The target was the carboxysome shell protein CcmK2 from Synechocystis sp.

Target sequence: SIAVGMIETRGFPAVVEAADSMVKAARVTLVGYEKIGSGRVTVIVRGDVSEVQASVSAGIEAANRVNGGEVLSTHIIARPHENLEYVLPIRYTEEVEQFRTY

Starting antibody Fv, numbered sequentially along each chain: VH: EVQLVESGGGLVQPGGSLRLSCAASGFDFSISNMNWVRQAPGKGLEWVGEIGATARGGTTHYAESVKGRFTISRDDSKNSLYLQMNSLKTEDTAVYYCARLGLFLEVRGGELTPIAPWGQGTTVTVSS VL: DIVMTQTPLSLSVTPGQPASISCKSSQSLEDVDGDNDLNWVLQKPGQSPQRLIYEASNRDSGVPDRFSGSGSGTDFTLKISRVEAEDVGVYYCMQTFEGYTFGQGTKLEIK

Modelled complex:
């Protein structure tokens, strides 16, 4: 799986709720967390593009349900480095199964 | 086996230019914010700048001492970080390190693992 | 801009004795989660820097438990309970609250 999904929140509580919802809503792998200054925390997942899109949507909703939760940014990138095999539509649909075993 | 390896250092005259490279391996470079840090002879560490992960837009930030003269870039297909240094001054003489300075907690073997790699450094000497 | 001030700048310690290094920031490093955005970094002679402590008190993987970090807000301390020969080097505090700023460094020597 090559797509990347990120949700950044203010503080850890909202990002933990986002992470939980993201992995439950779609077939994505939790890569980890990045914490940067003044308490900005990002959860990072990888998976097929459609799964990452569904994951991030669910994560945003979960983060927003947390009292005081604040989503600061979200990012989805279908191809984090330039590997043409993953962007060709015909090959992508036919070969999704082989990439889902990451 | 997380590794960062810098290259491209050398001797250059004031006003000259030099491009440093940093090859990354053993971690997900494309999601990583990457940094350059330098150390002048006999001096302490000085942050030079940062480039954000491509997924976050690849934005750059620089120390005031190098703004307008240095440019950080990255090529995720080569797992490489670059520092273009122009209008070099004698006070730019230093060992230059690439590093991942942010707090990354990566899932490894089912556990969150903090990983903060630094390279071995490459020496830049700016002298007439 | 956050200024980081270390004391002492040089420290000579008899093997087996404790050592303590102070780091003060010009503003609080406490983030919204109550974590302090302060790291300790060691540069051994002839080597590149390596992180020892993150968020003021958490040891990185492989760091011996004789190293401990403490403090909050603007005042932070790195302690080595029993100094060993391999601990020689320059210790830097580094704030990560807003950008990155290093202290001046503390050179630890064995005497």
């Amino acid at each position: 799986s090559i797509a990347v999904g990120m949700i950044e929140t203010r503080g850890f509580p909202a990002v933990v709720e986002a992470a939980d919802s993201m992995v439950k809503a779609a077939r994505v792998t939790l890569v980890g967390y990045e914490k940067i200054g003044s308490g900005r925390v990002t959860v990072i997942v990888r998976g097929d593009v459609s799964e990452v899109q569904a994951s991030v949507s669910a994560g945003i909703e979960a983060a927003n349900r947390v009292n005081g939760g604040e989503v600061l940014s979200t990012h989805i990138i279908a191809r984090p480095h330039e590997n043409l095999e993953y962007v060709l539509p015909i090959r992508y649909t036919e070969e999704v199964e082989q990439f889902r075993t990451y | 086996e997380v590794q960062l390896v810098e290259s491209g250092g050398g001797l250059v005259q004031p006003g000259g230019s030099l491009r440093l490279s940093c090859a990354a391996s053993g971690f997900d470079f494309s999601i990583s914010n990457m940094n350059w840090v330098r150390q002048a002879p006999g001096k302490g560490l000085e942050w030079v700048g940062e480039i954000g992960a491509t997924a976050r837009g690849g934005t750059t930030h620089y120390a005031e001492s190098v703004k307008g003269r240095f440019t950080i870039s990255r090529d995720d297909s080569k797992n490489s970080l670059y520092l273009q240094m122009n209008s070099l001054k004698t006070e730019d003489t230093a060992v230059y390190y690439c590093a991942r300075l942010g707090l990354f907690l990566e899932v490894r073997g089912g556990e969150l693992t903090p990983i903060a790699p630094w390279g071995q450094g490459t020496t830049v000497t700016v002298s007439s | 801009d956050i200024v980081m001030t270390q004391t002492p700048l040089s420290l000579s310690v008899t093997p087996g004795q404790p050592a303590s290094i102070s780091c003060k920031s010009s503003q609080s490093l406490e983030d919204v989660d109550g974590d302090n955005d302060l790291n300790w970094v060691l540069q051994k002679p002839g080597q590149s820097p390596q992180r020892l402590i993150y968020e003021a008190s958490n040891r990185d993987s492989g760091v011996p438990d004789r190293f401990s970090g403490s403090g909050s807000g603007t005042d932070f301390t790195l302690k080595i309970s029993r100094v060993e020969a391999e601990d020689v080097g320059v210790y830097y505090c580094m704030q990560t609250f807003e950008g990155y700023t290093f202290g001046q460094g503390t050179k630890l020597e064995i005497k």

Nothing here was measured; every structure and outcome was computed.

Bearing heavy-chain I31V and R56M, the first design was predicted to bind about as strongly as the start, which remained the baseline. The valine kept target Val4, Met6 and Ile44 but fell short of target Val31. The methionine traded a salt bridge to target Glu34 and a hydrogen bond to Thr42 for packing against target Met6 and His75.

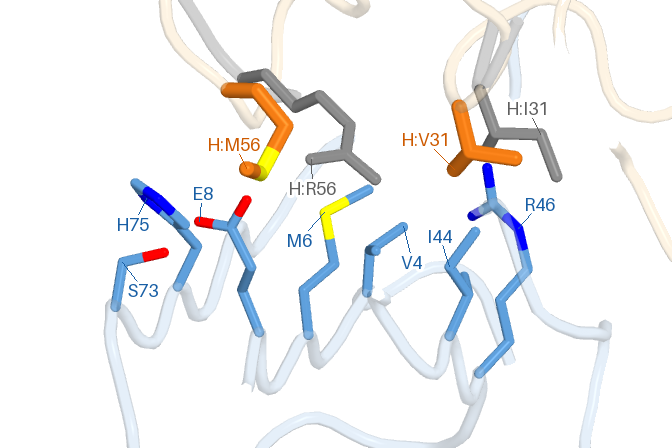
Heavy-chain I31V and R56M near target Met6, Ile44 and His75, with old side chains gray, new ones orange and target residues blue. The close-ups each come from a single predicted structure, whose polar contacts are dashed; the description keeps to bonds found in a majority of the models.

I'd call heavy-chain N33Y and L105N with light-chain D33I a heavy loser for predicted binding. The original residues had bonded to target Glu34, the Tyr33 backbone and Lys35, respectively. The mutant could not be placed reliably, so its contacts offered no explanation.

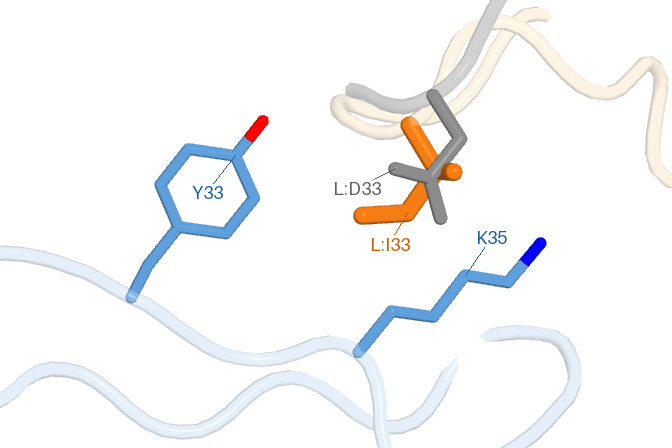
Light-chain D33I with target Tyr33 and Lys35, the old binder overlaid on the new pose.

The computed verdict on heavy-chain E106M and V107Y was essentially unchanged binding, and neither was kept. Position 106 only grazed the target either way. The tyrosine lost packing against target Val31 but preserved the backbone hydrogen bond to it, which may have mattered more.

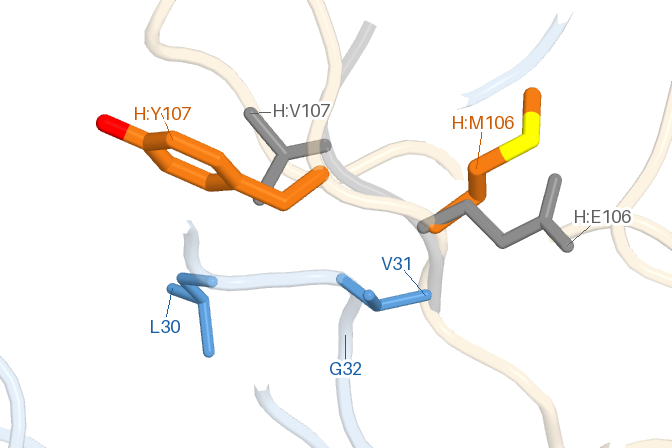
Heavy-chain V107Y and E106M beside target Leu30, Val31 and Gly32.

Introducing heavy-chain S30M and L103W with light-chain D33E gave a decline in predicted binding. Methionine and tryptophan added packing, but the serine's hydrogen bond to target Arg46 went. The glutamate, despite keeping its charge, lost the salt bridge to target Lys35 and the bond to the Phe12 backbone. Extra bulk apparently could not repay those polar losses.

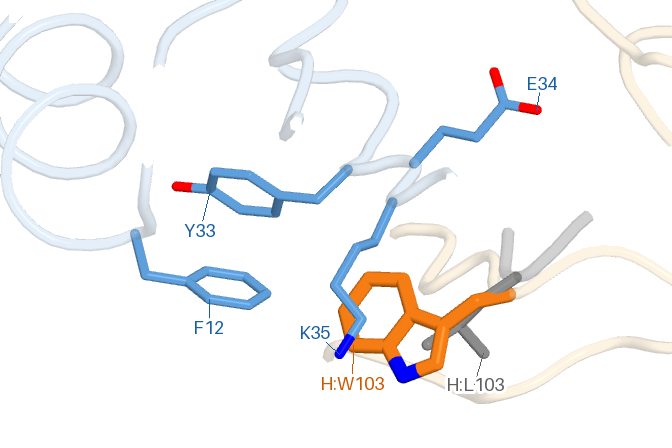
Heavy-chain L103W among target Phe12, Tyr33, Glu34 and Lys35.

With heavy-chain S32G and R56M and light-chain D37E, the binder was predicted to bind more strongly, and it became the baseline. The longer glutamate exchanged a hydrogen bond to the target Ser38 backbone for a salt bridge to target Lys35, joining light-chain Asp31, Asp33, Asp35 and Glu55 around that charge. Beside the new glycine, heavy-chain Asn33 switched to a backbone hydrogen bond with target Glu34 and packed against Ile36. The methionine again lay against target Met6 and His75. No single mutation could be credited.

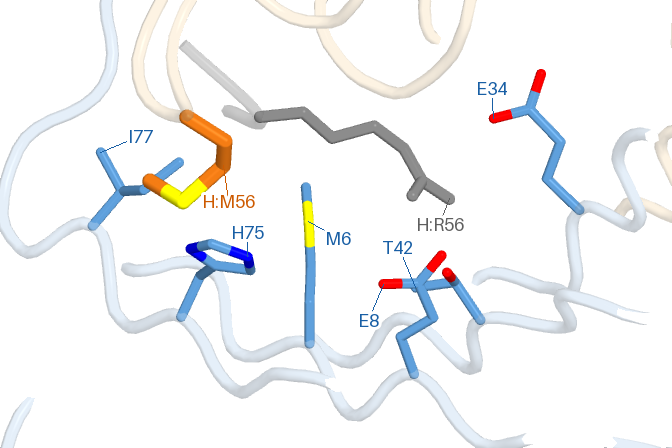
Heavy-chain R56M near target Met6, Glu34, Thr42 and His75.

I'd call heavy-chain N33A with light-chain F97Y a loser for modelled binding. Alanine kept the backbone bond to target Glu34 but no longer reached Ile36, while tyrosine held target Ser38 as phenylalanine had. The bond from heavy-chain Ser30 to target Arg46 also went, so the cost may have been spread out.

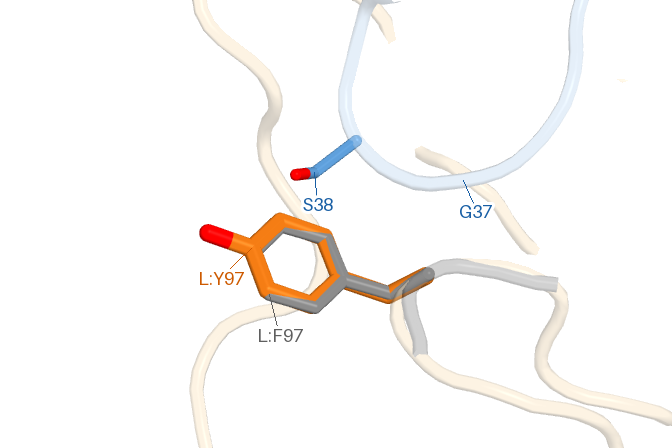
Light-chain F97Y beside target Gly37 and Ser38.

For heavy-chain N33P with light-chain E37D, the predicted verdict was probably reduced binding. Proline, which has no amide hydrogen, packed against target Glu34 and Ile36 without the backbone hydrogen bond. The shorter aspartate gave up the salt bridge to target Lys35. Either loss could have contributed.

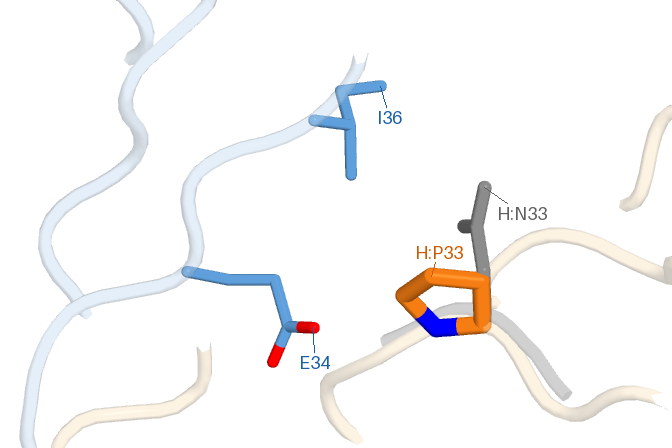
Heavy-chain N33P beside target Glu34 and Ile36.

Introducing heavy-chain D28T and I31V with light-chain F97Y produced no real shift in predicted binding, and the baseline stood. Threonine lost the salt bridge to target Arg46 but picked up target Val31, which the shortened position 31 had released. The tyrosine kept the existing contacts. A new salt bridge from heavy-chain Arg100 to target Glu34 may have compensated.

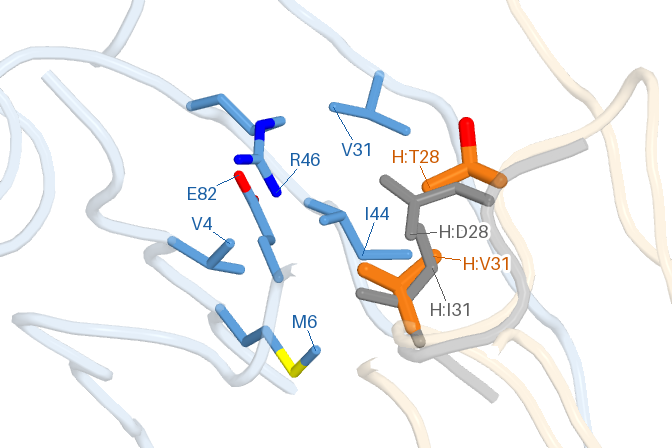
Heavy-chain I31V and D28T near target Met6, Val31, Ile44 and Arg46.

Carrying heavy-chain G26E and S30L, the binder was expected to bind with much the same strength, so neither went forward. Position 26 made no lasting contact before or after. Leucine replaced the hydrogen bond to target Arg46 with packing against target Pro80, seemingly an even trade.

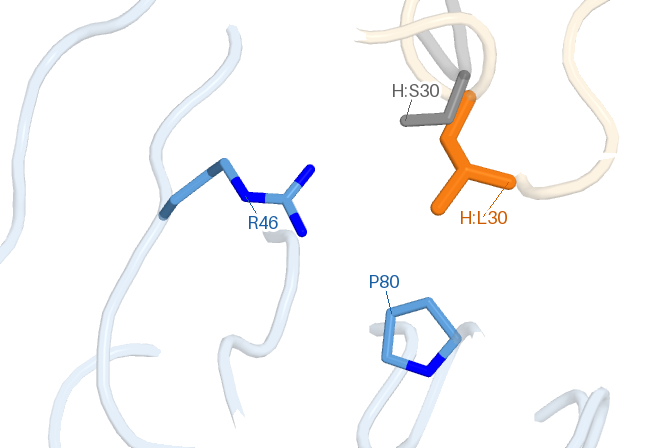
Heavy-chain S30L with target Arg46 and Pro80, the old binder overlaid on the new pose.

I'd call heavy-chain N33S and M56R with light-chain F97Y neutral for predicted binding, leaving the baseline in place. Serine let go of target Ile36 but added a hydrogen bond to Glu34. Arginine recovered its polar links to target Glu34 and Thr42 at the expense of Met6, and tyrosine stayed on target Ser38. This patch seemed to accept either polar or nonpolar partners.

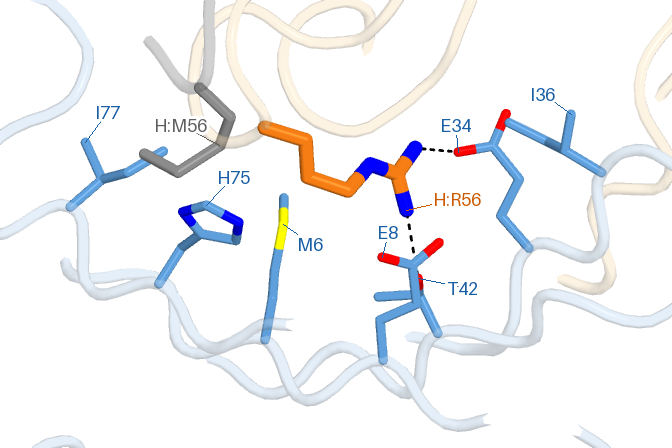
Heavy-chain M56R near target Met6, Glu34, Thr42 and His75.

The computed verdict on heavy-chain I31V with light-chain E30V and F97Y was improved binding, and this design became the baseline. The heavy-chain valine kept target Met6 and Ile44, while heavy-chain Asp28 took over its contact with target Val31 and still bridged to Arg46. Light-chain position 30 had no steady contact in either form, and the tyrosine's contacts matched the phenylalanine's. These modest changes did not clearly explain the gain.

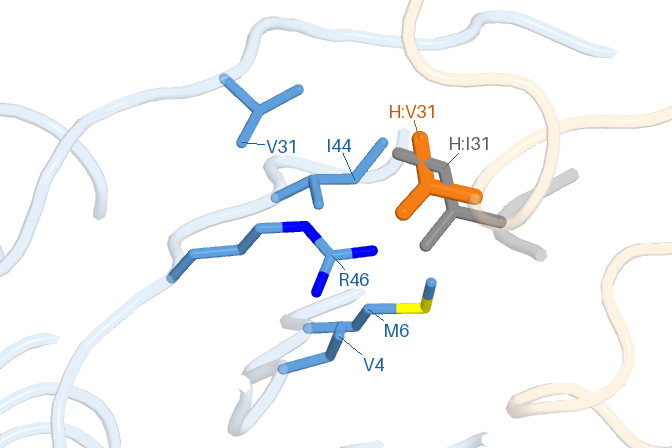
Heavy-chain I31V near target Met6, Val31 and Ile44.

Introducing heavy-chain E106L with light-chain D33I and D35I brought a steep decline in predicted binding. The glutamate had only brushed the target, but both aspartates had formed salt bridges with target Lys35, which isoleucine cannot do. That seemed the likelier cause, although no trustworthy pose emerged to show it.

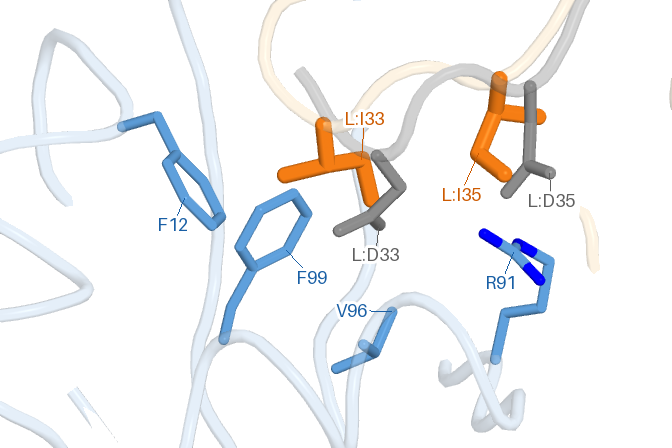
Light-chain D33I and D35I with target Phe12, Arg91, Val96 and Phe99, the old binder overlaid on the new pose.

Bearing heavy-chain V107I with light-chain E37D and T96N, the binder was predicted to bind far less strongly. Isoleucine reproduced the valine's contacts, and position 96 still only skimmed target Gly37. The aspartate again lost the bridge to target Lys35, and heavy-chain Asn33 stopped packing against target Glu34 and Ile36, both plausible costs.

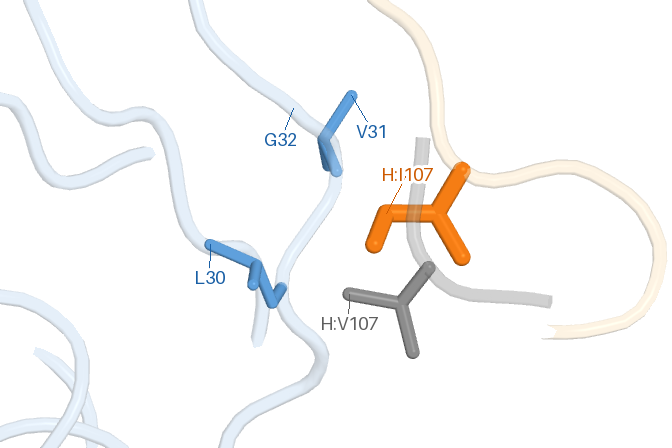
Heavy-chain V107I beside target Leu30, Val31 and Gly32.

I'd call heavy-chain D28S and N33S with light-chain V32I a loser for computed binding. Target Arg46 lost both heavy-chain partners, at positions 28 and 30, and heavy-chain Ser33 did not cover target Ile36. The isoleucine kept target Arg10 and Ser38 but left Gly39. New contacts with target Glu82 and Val87 apparently did not make up the difference.

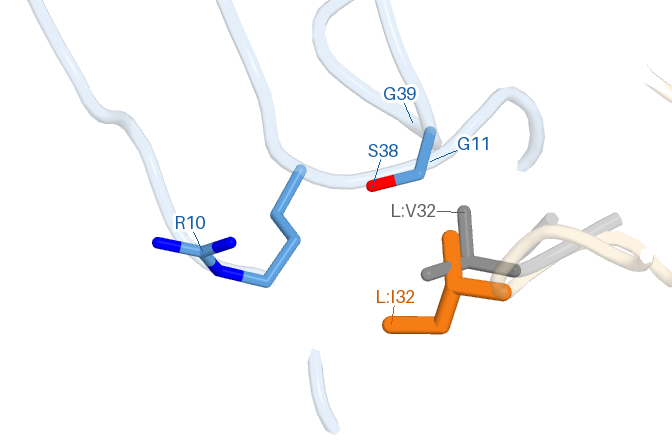
Light-chain V32I with target Arg10, Ser38 and Gly39, the old binder overlaid on the new pose.

The predicted verdict on heavy-chain L103R and F104W with light-chain D33T was sharply reduced binding. The leucine and aspartate had both engaged target Lys35, and the phenylalanine had rested on target Tyr33 and Glu34. Adding a positive charge near that lysine while removing a negative one was plausibly harmful, but the new pose was too uncertain to interpret.

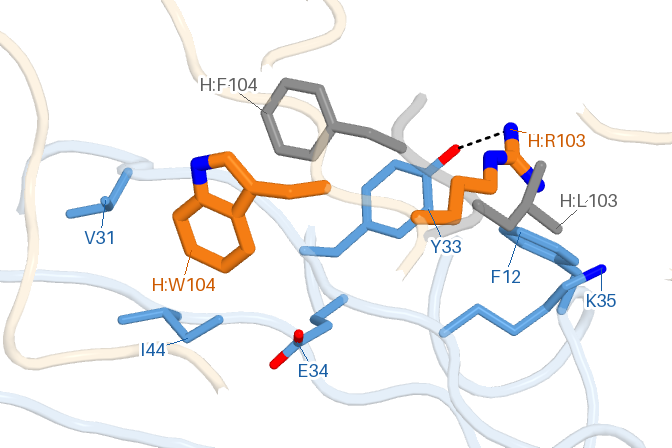
Heavy-chain L103R and F104W with target Tyr33, Glu34 and Lys35.

Introducing heavy-chain D28S, N33S and L112D led to a large drop in predicted binding. The serines again gave up target Arg46 and Ile36. The leucine had covered the ring of target Tyr33, whereas aspartate, a poor partner for an aromatic face, made no stable contact, which likely deepened the loss.

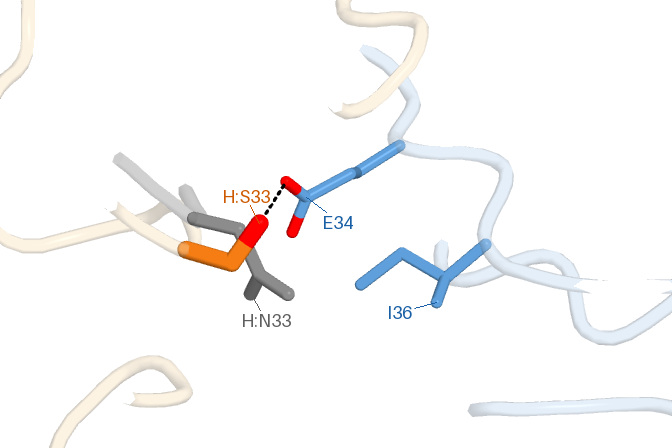
Heavy-chain N33S beside target Glu34 and Ile36.

With heavy-chain D28Q and A55V and light-chain T96Q, the binder was expected to bind much less strongly. Heavy-chain Gln28 reduced the salt bridge with target Arg46 to a hydrogen bond, the valine added packing against target His75, and light-chain Gln96 remained marginal. As in the other design that enlarged light-chain Thr96, heavy-chain Asn33 lost its packing against target Glu34 and Ile36, suggesting an indirect disturbance.

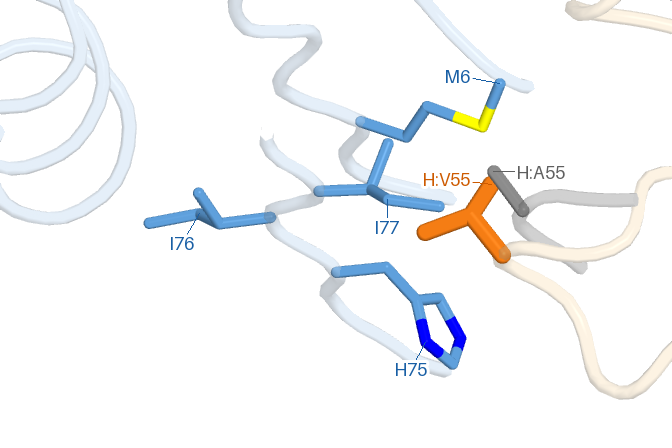
Heavy-chain A55V near target Met6, His75 and Ile77.

I'd call heavy-chain G102S with light-chain V32I a winner for predicted binding, and both mutations were kept. Where glycine had hardly met the target, serine packed against target Glu34 and hydrogen-bonded to it, a small hydroxyl suiting a carboxylate. The isoleucine retained the valine's contacts with target Arg10, Ser38 and Gly39. The serine looked the likelier contributor, though it was never tested alone.

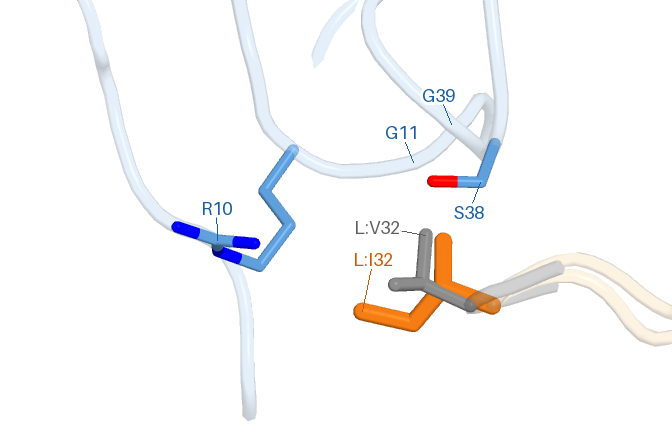
Light-chain V32I beside target Arg10, Ser38 and Gly39.

That design was the best of the series, predicted to bind far better than the start and with a confidently modelled interface. It carried heavy-chain I31V, S32G, R56M and G102S, and light-chain E30V, V32I, D37E and F97Y.

Final sequence: VH: EVQLVESGGGLVQPGGSLRLSCAASGFDFSVGNMNWVRQAPGKGLEWVGEIGATAMGGTTHYAESVKGRFTISRDDSKNSLYLQMNSLKTEDTAVYYCARLSLFLEVRGGELTPIAPWGQGTTVTVSS VL: DIVMTQTPLSLSVTPGQPASISCKSSQSLVDIDGDNELNWVLQKPGQSPQRLIYEASNRDSGVPDRFSGSGSGTDFTLKISRVEAEDVGVYYCMQTYEGYTFGQGTKLEIK

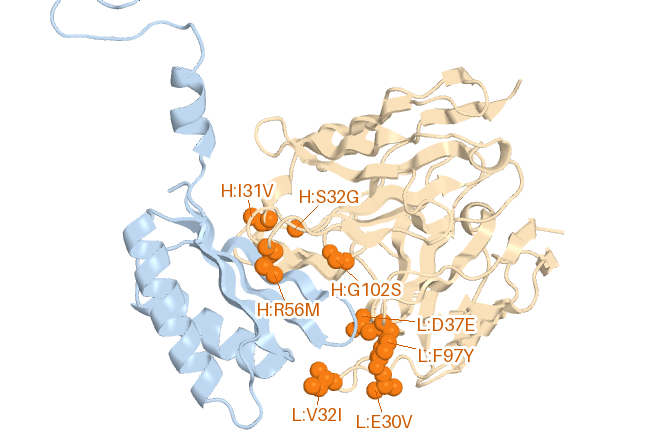
The whole final complex, with the target pale blue, the binder pale orange and side chains that differ from the start as orange spheres.

For this target, the predictions favored an acidic cluster around its Lys35, built from light-chain Asp31, Asp33, Asp35, Glu37 and Glu55. Length seemed to matter as well as charge, with aspartate preferred at 33 and glutamate at 37. They also favored backbone pairing of heavy-chain Leu103, Leu105 and Val107 with the target strand from Val31 to Lys35, and heavy-chain Leu112 over target Tyr33. Nonpolar heavy-chain Val31, Ala55 and Met56 suited the surface around target Met6. Small polar heavy-chain Asn33 and Ser102 suited target Glu34, while heavy-chain Asp28 and Ser30 served target Arg46 but were sometimes replaceable.

Because mutations always came in groups, the cautions are inferences. The predictions argued against stripping acids from around target Lys35, putting charge at heavy-chain 103 or 112, and enlarging light-chain Thr96.